The awkward thing about this site is that it wants opposite chemistries within a short distance. One part of the target's surface is basic, another is acidic, and aromatic side chains lie between and beside them. A small binder has to put acids over the first part, a base over the second, and flat or polar contacts against the rings, all from one compact fold. The target is an immunity protein Imm33 domain-containing protein from an unclassified Novosphingobium, and the binder is a 64-residue minibinder. Every structure here, and every verdict of better, worse or unchanged, was calculated; nothing was measured at the bench.

Target sequence: MAECYALYGDSFTIDDPRPVMQAARYTFFTPPSEAFAAVAAGDWIKAIFRSVPADRKFDAERMWVKVEEVLPDGFAGRLDTTPSDMPQLALGAALFVPRDWAIDIDWAEDHEPPDYPPRRHYWERCMVDACVLDGRSQVDYLYREAGDLHGPDDEYRDSGWRIRGTEEGIAEDKHLGLSPSYVALGAVLNQDDRWLHLVDEPEGEHFQWWDEESRFVRLDD

Starting binder sequence: MTLAELAEANGINPAEYGIDEDGNSDKSSLSDIHQLRFKLEPHVDPQEFDDLVREELGDDFFDR

This is the structural model for those sequences.
């Protein structure tokens, strides 16, 4: 049975991260189930701890649990992060984290991480209309030009992608005074991933959504 | 300015992304920092963010 998560006076829970993982498919990265299967005593797993009631300035903290025992349904261990704003939960507290609720792994120094297929990350940046980024519009038109918006100290390059919403969405942005944003490709893919198969198309290409056939059409110039 | 201060200035809880009250980098993960970056990208200079990550979490942090 899982440890009791409620303390005298105040309480906490551990979030099920799967709704967030689904909503943020390209930006919320967790190790695969194969990696969690290799976790052993002495490793750390991370979980999202949430105050109950939700009356703090910030209600949730991502904290490490040092694993003492691996069980079929999860991990028993002790809290290994000092909470910033959860007085009901102390460093060293005994905890049980359900297997599906762990969001990350830190391997003990002498524990070689298992091999598993690498996840492709979409960290390079693009320009995107506000209406796309905030979910008011689908991607309707996109083109790739020379990526020249990154600075010398930026970790990730401008991919050159310029991603536009529908004419209605763009008109709404103009009415609201909203401007395009310079963001990671993954942020756009979270909103609309129908264009993912185009992500590696070369500079100079452009594509238009064609409703009748539900696909992007390459445009010739 | 620190990563914690930058996050708070934009209404974001640093602890939600593994940044403790002292800015200790051994508790932050690459995934946490990238998710923080995604939240801040519309509002902050990417060069400023990446520089703060290198200063607080190590020059090789993004290589993890």
């Amino acid at each position: 049975m899982a440890e009791c998560y409620a303390l005298y006076g105040d309480s906490f829970t551990i979030d099920d991260p799967r709704p967030v993982m689904q909503a943020a498919r390209y930006t919320f990265f967790t190790p695969p189930s194969e990696a969690f299967a290799a976790v052993a005593a002495g490793d750390w797993i991370k979980a999202i701890f949430r105050s109950v009631p939700a009356d703090r300035k910030f209600d949730a903290e991502r904290m490490w649990v040092k694993v003492e025992e691996v069980l079929p349904d999860g991990f028993a261990g002790r809290l290994d992060t000092t909470p910033s704003d959860m007085p009901q939960l102390a460093l060293g507290a005994a905890l049980f984290v359900p297997r599906d609720w762990a969001i990350d792994i830190d391997w003990a120094e002498d524990h070689e991480p298992p091999d598993y297929p690498p996840r492709r990350h979409y960290w390079e940046r693009c320009m995107v209309d506000a209406c796309v980024l905030d979910g008011r519009s689908q991607v309707d038109y996109l083109y790739r030009e020379a990526g020249d918006l990154h600075g010398p100290d930026d970790e990730y390059r401008d991919s050159g992608w310029r991603i536009r919403g529908t004419e209605e969405g763009i008109a709404e942005d103009k009415h609201l005074g909203l401007s395009p944003s310079y963001v990671a490709l993954g942020a756009v893919l979270n909103q609309d991933d129908r264009w993912l198969h185009l992500v590696d198309e070369p500079e100079g290409e452009h594509f238009q959504w064609w409703d009748e056939e539900s696909r992007f059409v390459r445009l010739d110039d | 300015m620190t990563l914690a201060e930058l996050a708070e200035a934009n209404g974001i809880n640093p602890a939600e992304y593994g940044i403790d009250e002292d800015g200790n980098s051994d508790k932050s993960s690459l995934s946490d920092i990238h998710q923080l970056r995604f939240k801040l990208e519309p509002h902050v200079d990417p060069q400023e963010f990446d520089d703060l990550v290198r200063e607080e979490l190590g020059d090789d942090f993004f290589d993890r």

On the target, the basic group was Lys46, Arg62 and Arg125, and the acidic group was Asp153, Asp154 and Glu155. The rings included Phe28, Phe58, Trp123 and Tyr156. In the starting model, binder Asp32 paired with Lys46 and Arg62, binder Glu41 with Arg125, and binder Arg54 with Glu155. Each mutant below was compared with the parent, meaning the best design at that point.

### Mutant 1: p.Asp51Ser

The p.Asp51Ser mutant ranked level with the parent, with no predicted gain or loss, so the parent stayed. Binder Asp51, in helix 3, had sat near target Asp153, negative facing negative. Ser51 removed that charge but hardly met Asp153 at all. The old repulsion was probably too weak to matter much, and serine put no real contact in its place.

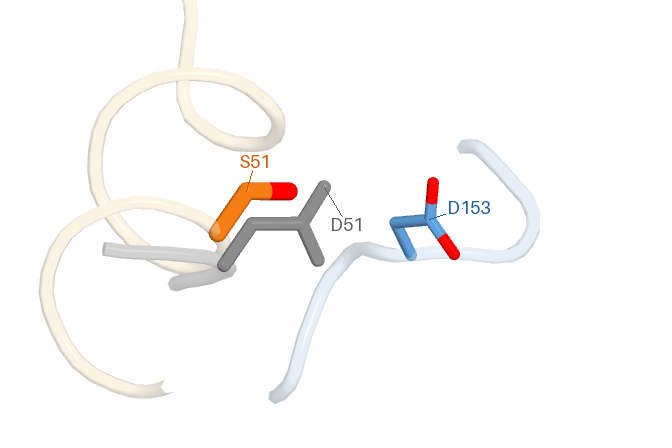
Close-up of p.Asp51Ser, with the old side chain in gray, the new one in orange and target Asp153 in blue. Here and below, any dashes link polar atoms that lie close in one sampled model; some don't hold up in repeat predictions, and the text doesn't count them.

### Mutant 2: p.Glu41Phe

With p.Glu41Phe, the design ranked far worse, and the parent was kept. Glu41 lies in the loop after helix 2. It had formed a salt bridge with target Arg125, its side chain had hydrogen-bonded to the backbone of Ala184, and it had lain against Val183 and Ala184. The model could no longer place the mutant reliably on the target. Phenylalanine has no charge to offer Arg125, which likely accounts for part of the loss.

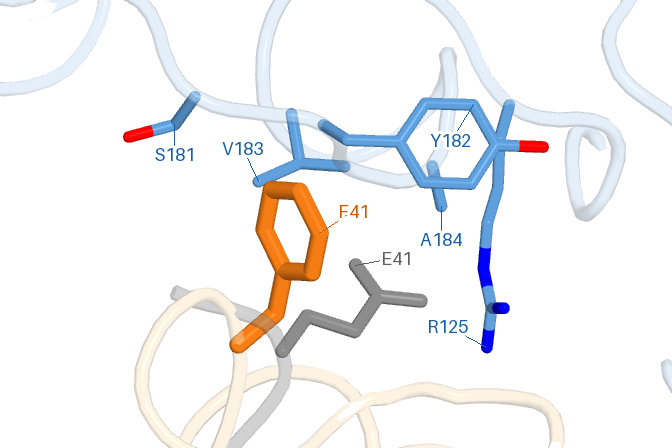
Close-up of p.Glu41Phe laid onto the earlier design's pose, with target Arg125, Ser181, Tyr182, Val183 and Ala184.

### Mutant 3: p.Arg54Trp

The p.Arg54Trp mutation brought a large predicted loss, leaving the parent unchanged. In helix 3, Arg54 had paired with target Glu155 and hydrogen-bonded through its side chain to the backbone of Asp153. No dependable binding arrangement came back for Trp54. Tryptophan is large but neutral, so it could not replace the positive charge in this acidic area, a plausible reason for the drop.

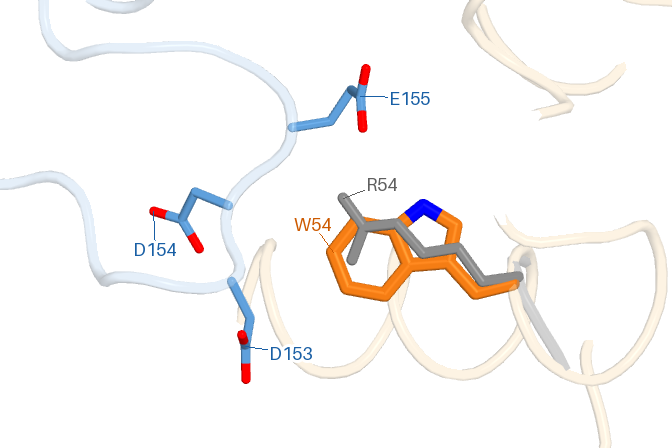
Close-up of p.Arg54Trp laid onto the earlier design's pose, with target Asp153, Asp154 and Glu155.

### Mutant 4: p.Asn13Val

Ranking put the p.Asn13Val mutant far below the parent, which was retained. Asn13, in the loop after helix 1, had rested on target Phe58 while its side chain hydrogen-bonded to the backbone of Ala60. The interface was not predicted with any confidence once valine was there. Valine's side chain cannot hydrogen-bond, so losing that link probably hurt.

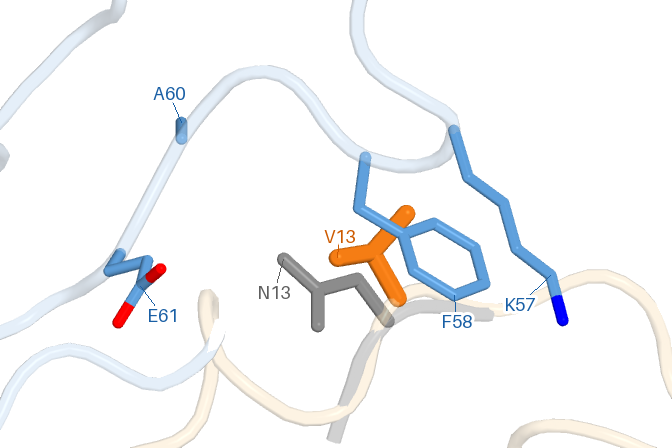
Close-up of p.Asn13Val laid onto the earlier design's pose, with target Lys57, Phe58, Ala60 and Glu61.

### Mutant 5: p.Arg54Ser

The p.Arg54Ser mutant also ranked far worse, and the parent carried on. This was the same helix 3 position as in mutant 3, with the same contacts to Glu155 and the Asp153 backbone at stake. Serine is polar, yet the predicted complex again became unreliable. Since a big neutral residue and a small polar one both failed here, the shared deficit, a missing positive charge, is the likeliest explanation.

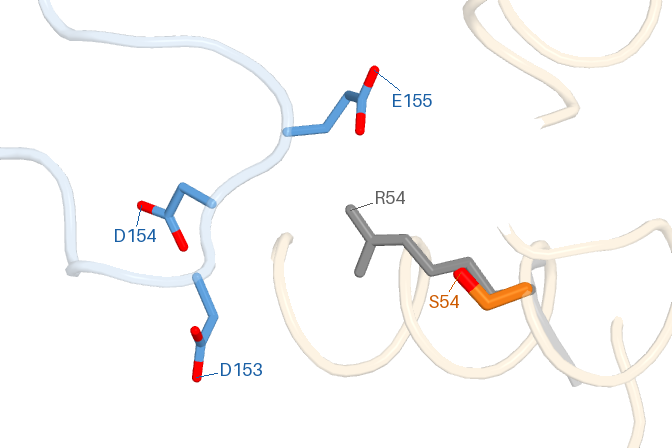
Close-up of p.Arg54Ser, with target Asp153, Asp154 and Glu155.

### Mutant 6: p.Arg37Val

For p.Arg37Val the predicted loss was large, and the parent held its place. Arg37, in helix 2, had lain across target Tyr156, although its charge was also close to that of Arg125. Valine would remove that repulsion, but the model found no settled way to dock it. Its shorter side chain may have given up useful cover over Tyr156; the contacts alone do not explain so large a drop.

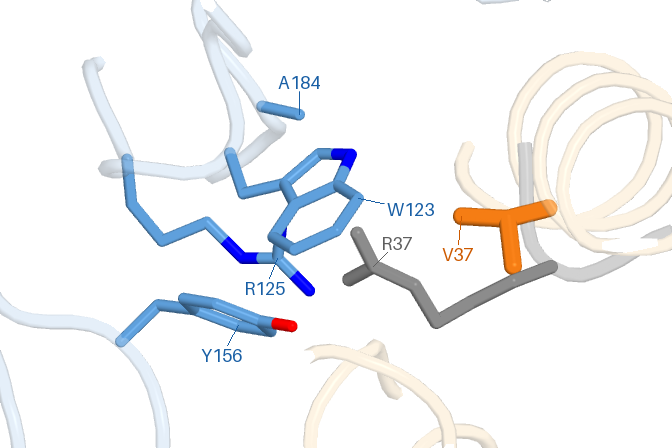
Close-up of p.Arg37Val, with target Trp123, Arg125, Tyr156 and Ala184.

### Mutant 7: p.Gln35Met and p.Arg37Tyr

Together, p.Gln35Met and p.Arg37Tyr made a mutant that ranked far worse than the parent, so neither was carried forward. Gln35, in helix 2, had touched target Phe28 and hydrogen-bonded to Arg62; Arg37 had covered Tyr156. The pair left no trustworthy interface. Methionine cannot replace glutamine's hydrogen bond, which may have contributed, but the two mutations were never separated.

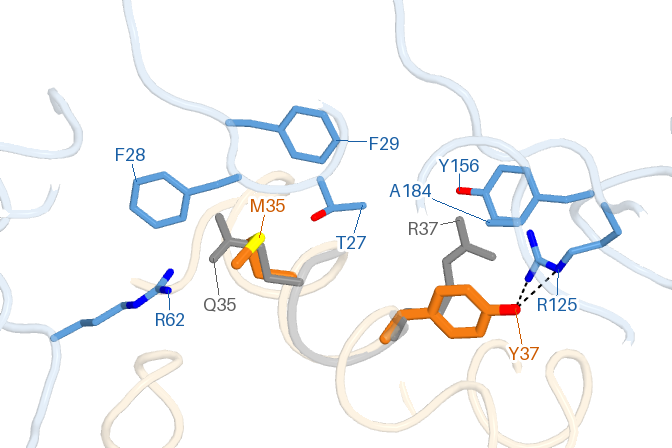
Close-up of p.Gln35Met and p.Arg37Tyr, with target Thr27, Phe28, Phe29, Arg62, Arg125, Tyr156 and Ala184.

### Mutant 8: p.Gly18Glu and p.Phe62Lys

The double mutant p.Gly18Glu with p.Phe62Lys suffered a large predicted loss, and the parent remained. Gly18, in a loop, had made only a marginal contact with target Arg62. Phe62, near the binder's C-terminus, had lain against Glu155 and Tyr156. A lysine there could in principle suit Glu155, yet the predicted binding mode fell apart. Losing the aromatic surface is one possible cause, but Glu18 could equally be to blame.

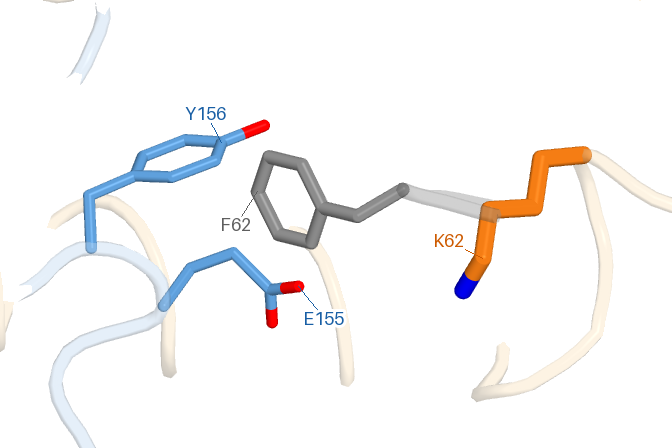
Close-up of p.Phe62Lys laid onto the earlier design's pose, with target Glu155 and Tyr156.

### Mutant 9: p.Asn13Phe and p.Gln47Glu

Combining p.Asn13Phe with p.Gln47Glu gave a mutant that ranked far worse; the parent was unchanged. Asn13 had its contacts with Phe58 and the Ala60 backbone. Gln47, in helix 3, had touched target Asp153, while its own backbone hydrogen-bonded to Asp154. No credible placement survived. Glutamate brings negative charge towards an acidic patch, and phenylalanine drops asparagine's polar group, so either could have contributed.

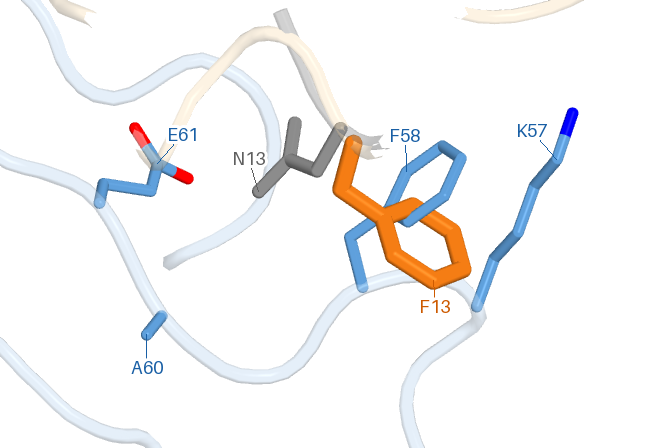
Close-up of p.Asn13Phe laid onto the earlier design's pose, with target Lys57, Phe58, Ala60 and Glu61.

### Mutant 10: p.Asn13Asp

The single mutation p.Asn13Asp ranked far worse, and the parent stayed in use. Aspartate is nearly the same size as asparagine and is also polar, yet the contacts with Phe58 and the Ala60 backbone were no longer confidently modelled. The plain difference is the negative charge, so this spot probably favored a neutral side chain.

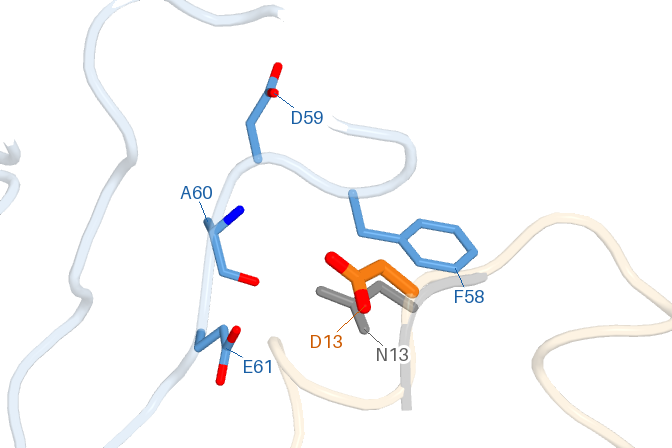
Close-up of p.Asn13Asp laid onto the earlier design's pose, with target Phe58, Asp59, Ala60 and Glu61.

### Mutant 11: p.Ile12Trp

The p.Ile12Trp mutant ranked worse, a clear predicted loss but not a collapse, and the parent was kept. Ile12, in the loop beside Asn13, had only grazed target Phe58, and Trp12 did no more than that despite its size. Farther away, binder Asp50 lost its packing against Glu155. These contacts do not really explain the result.

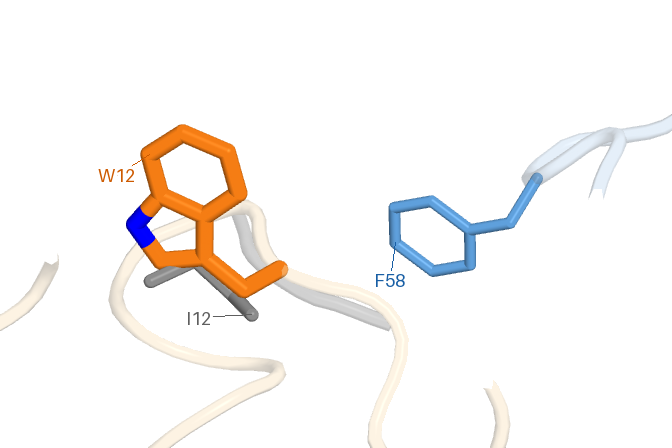
Close-up of p.Ile12Trp, with target Phe58.

### Mutant 12: p.Ile12Leu and p.Asn13Met

Paired, p.Ile12Leu and p.Asn13Met produced a large predicted loss, so the parent went on unaltered. Ile12 had contributed little at Phe58, whereas Asn13 had bonded to the Ala60 backbone. The complex could not be modelled with confidence. Methionine lacks asparagine's amide, a likely factor, though Leu12 was not tested alone.

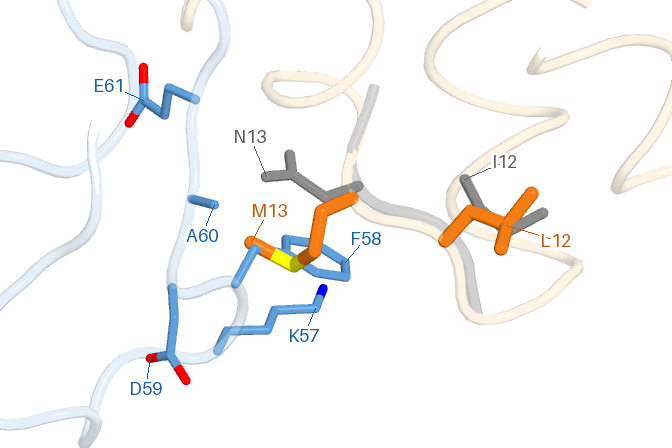
Close-up of p.Asn13Met and p.Ile12Leu laid onto the earlier design's pose, with target Lys57, Phe58, Asp59, Ala60 and Glu61.

### Mutant 13: p.Glu41Asp

The p.Glu41Asp mutant ranked better than the parent and became the new parent. Asp41 kept both the salt bridge with Arg125 and the side-chain hydrogen bond to the Ala184 backbone, while giving up packing on Arg125, Val183 and Ala184. Nearby, Arg37 moved out of its close approach to Arg125, gained a hydrogen bond to Tyr156 and packed on Trp123. His34 lost its contacts with Tyr156. A shorter acid that kept its charge, with less repulsion around Arg125, fits this predicted gain.

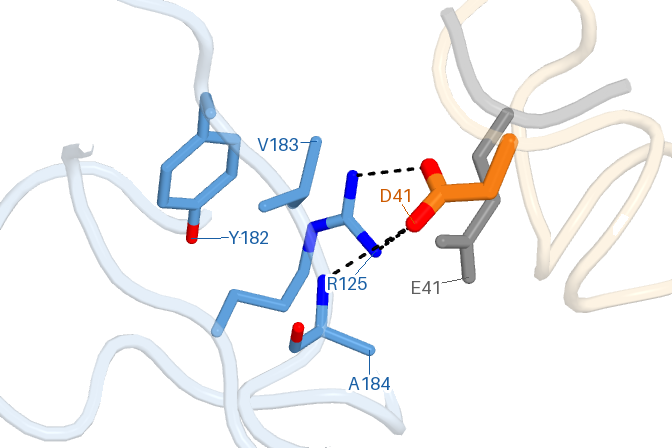
Close-up of p.Glu41Asp, with target Arg125, Tyr182, Val183 and Ala184.

### Mutant 14: p.Asn13Gln and p.Asp41Arg

Against the new parent, p.Asn13Gln plus p.Asp41Arg ranked far worse, and Asn13 and Asp41 were retained. Asp41 had been paired with target Arg125; Arg41 would instead set positive against positive. The model gave no reliable interface. That charge reversal is a reasonable suspect, but Gln13, one carbon longer than asparagine, came with it and cannot be cleared.

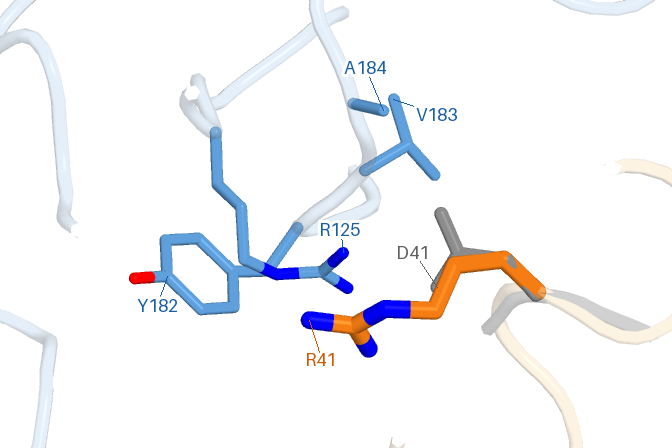
Close-up of p.Asp41Arg laid onto the earlier design's pose, with target Arg125, Tyr182, Val183 and Ala184.

### Mutant 15: p.Arg37Trp and p.Asp41Val

The p.Arg37Trp and p.Asp41Val combination met a large predicted loss, with the parent again kept. Arg37 had been packing on Trp123 and Tyr156 and hydrogen-bonding to Tyr156, and Asp41 had held Arg125. Confidence in the modelled pose was lost. Valine cannot form the salt bridge, which probably mattered, but the share owed to Trp37 is unknown.

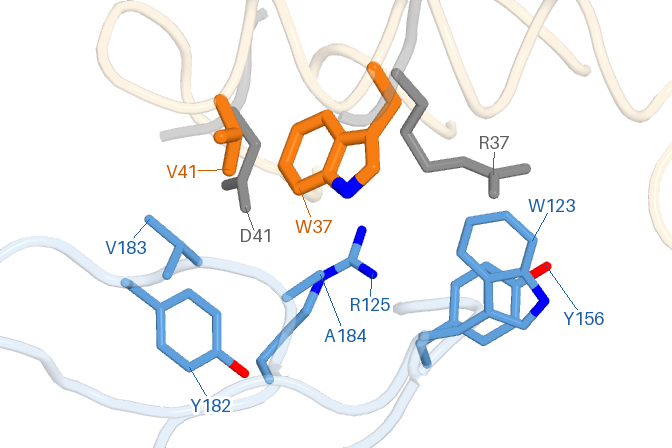
Close-up of p.Asp41Val and p.Arg37Trp, with target Trp123, Arg125, Tyr156, Tyr182, Val183 and Ala184.

### Mutant 16: p.His34Asp and p.Phe38Gln

With p.His34Asp and p.Phe38Gln together, the mutant ranked better and replaced the parent. Both sit in helix 2. His34 had packed on target Phe29 and Trp123; Asp34 hydrogen-bonded to Trp123 and Tyr156 and packed on both. Phe38 had touched Thr27, Phe29, Trp123, Ala184 and Gly186, and Gln38 kept only Thr27 and Trp123. Ser31 also lost its contacts with Phe29. The new hydrogen bonds may have outweighed the lost packing, but the gain belongs to the pair.

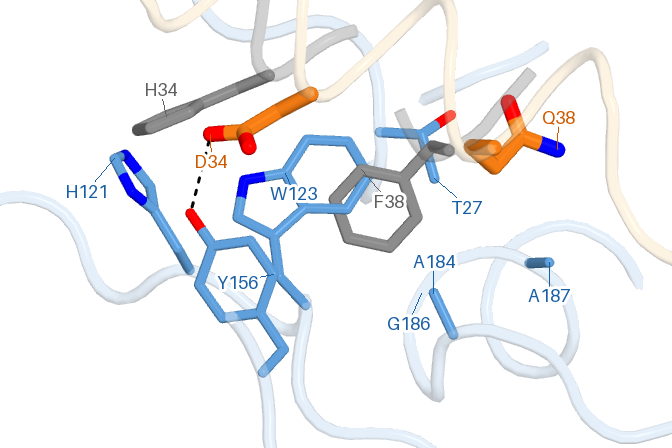
Close-up of p.Phe38Gln and p.His34Asp, with target Thr27, His121, Trp123, Tyr156, Ala184, Gly186 and Ala187.

### The best design and what this target wants

The last mutant was the best overall, carrying p.Glu41Asp, p.His34Asp and p.Phe38Gln. It ranked far better than the starting design, with a confidently predicted interface.

Final binder sequence: MTLAELAEANGINPAEYGIDEDGNSDKSSLSDIDQLRQKLDPHVDPQEFDDLVREELGDDFFDR

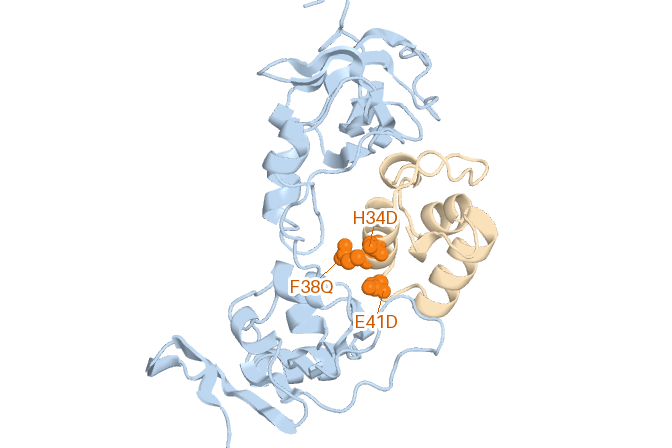
The whole final complex, with the target in pale blue, the binder in pale orange and the side chains that differ from the start as orange spheres.

The predictions favored matching charge to each part of the surface. Position 41 needed an acid facing target Arg125, and aspartate ranked above glutamate; phenylalanine failed alone, and arginine and valine failed in pairs. Position 54 called for arginine near Asp153 and Glu155, since tryptophan and serine each failed alone. Asp32, opposite Lys46 and Arg62, looked important in the model but was never varied.

Position 13 favored asparagine beside Phe58 and the Ala60 backbone. Valine and aspartate failed singly, and phenylalanine, methionine and glutamine failed in company. Position 37 favored arginine over valine, with tyrosine and tryptophan unresolved because they came in pairs. Near Trp123 and Tyr156, the combination of Asp34 and Gln38 was favored, suggesting that polar side chains can suit these rings.

The things to avoid were uncharged residues at 41 or 54, and either a greasy residue or a negative charge at 13. A bulkier residue at 12 was also disfavored, while losing the charge at 51 made little difference. Gln35, Gln47 and Phe62 are best left alone until their mutations are tested singly.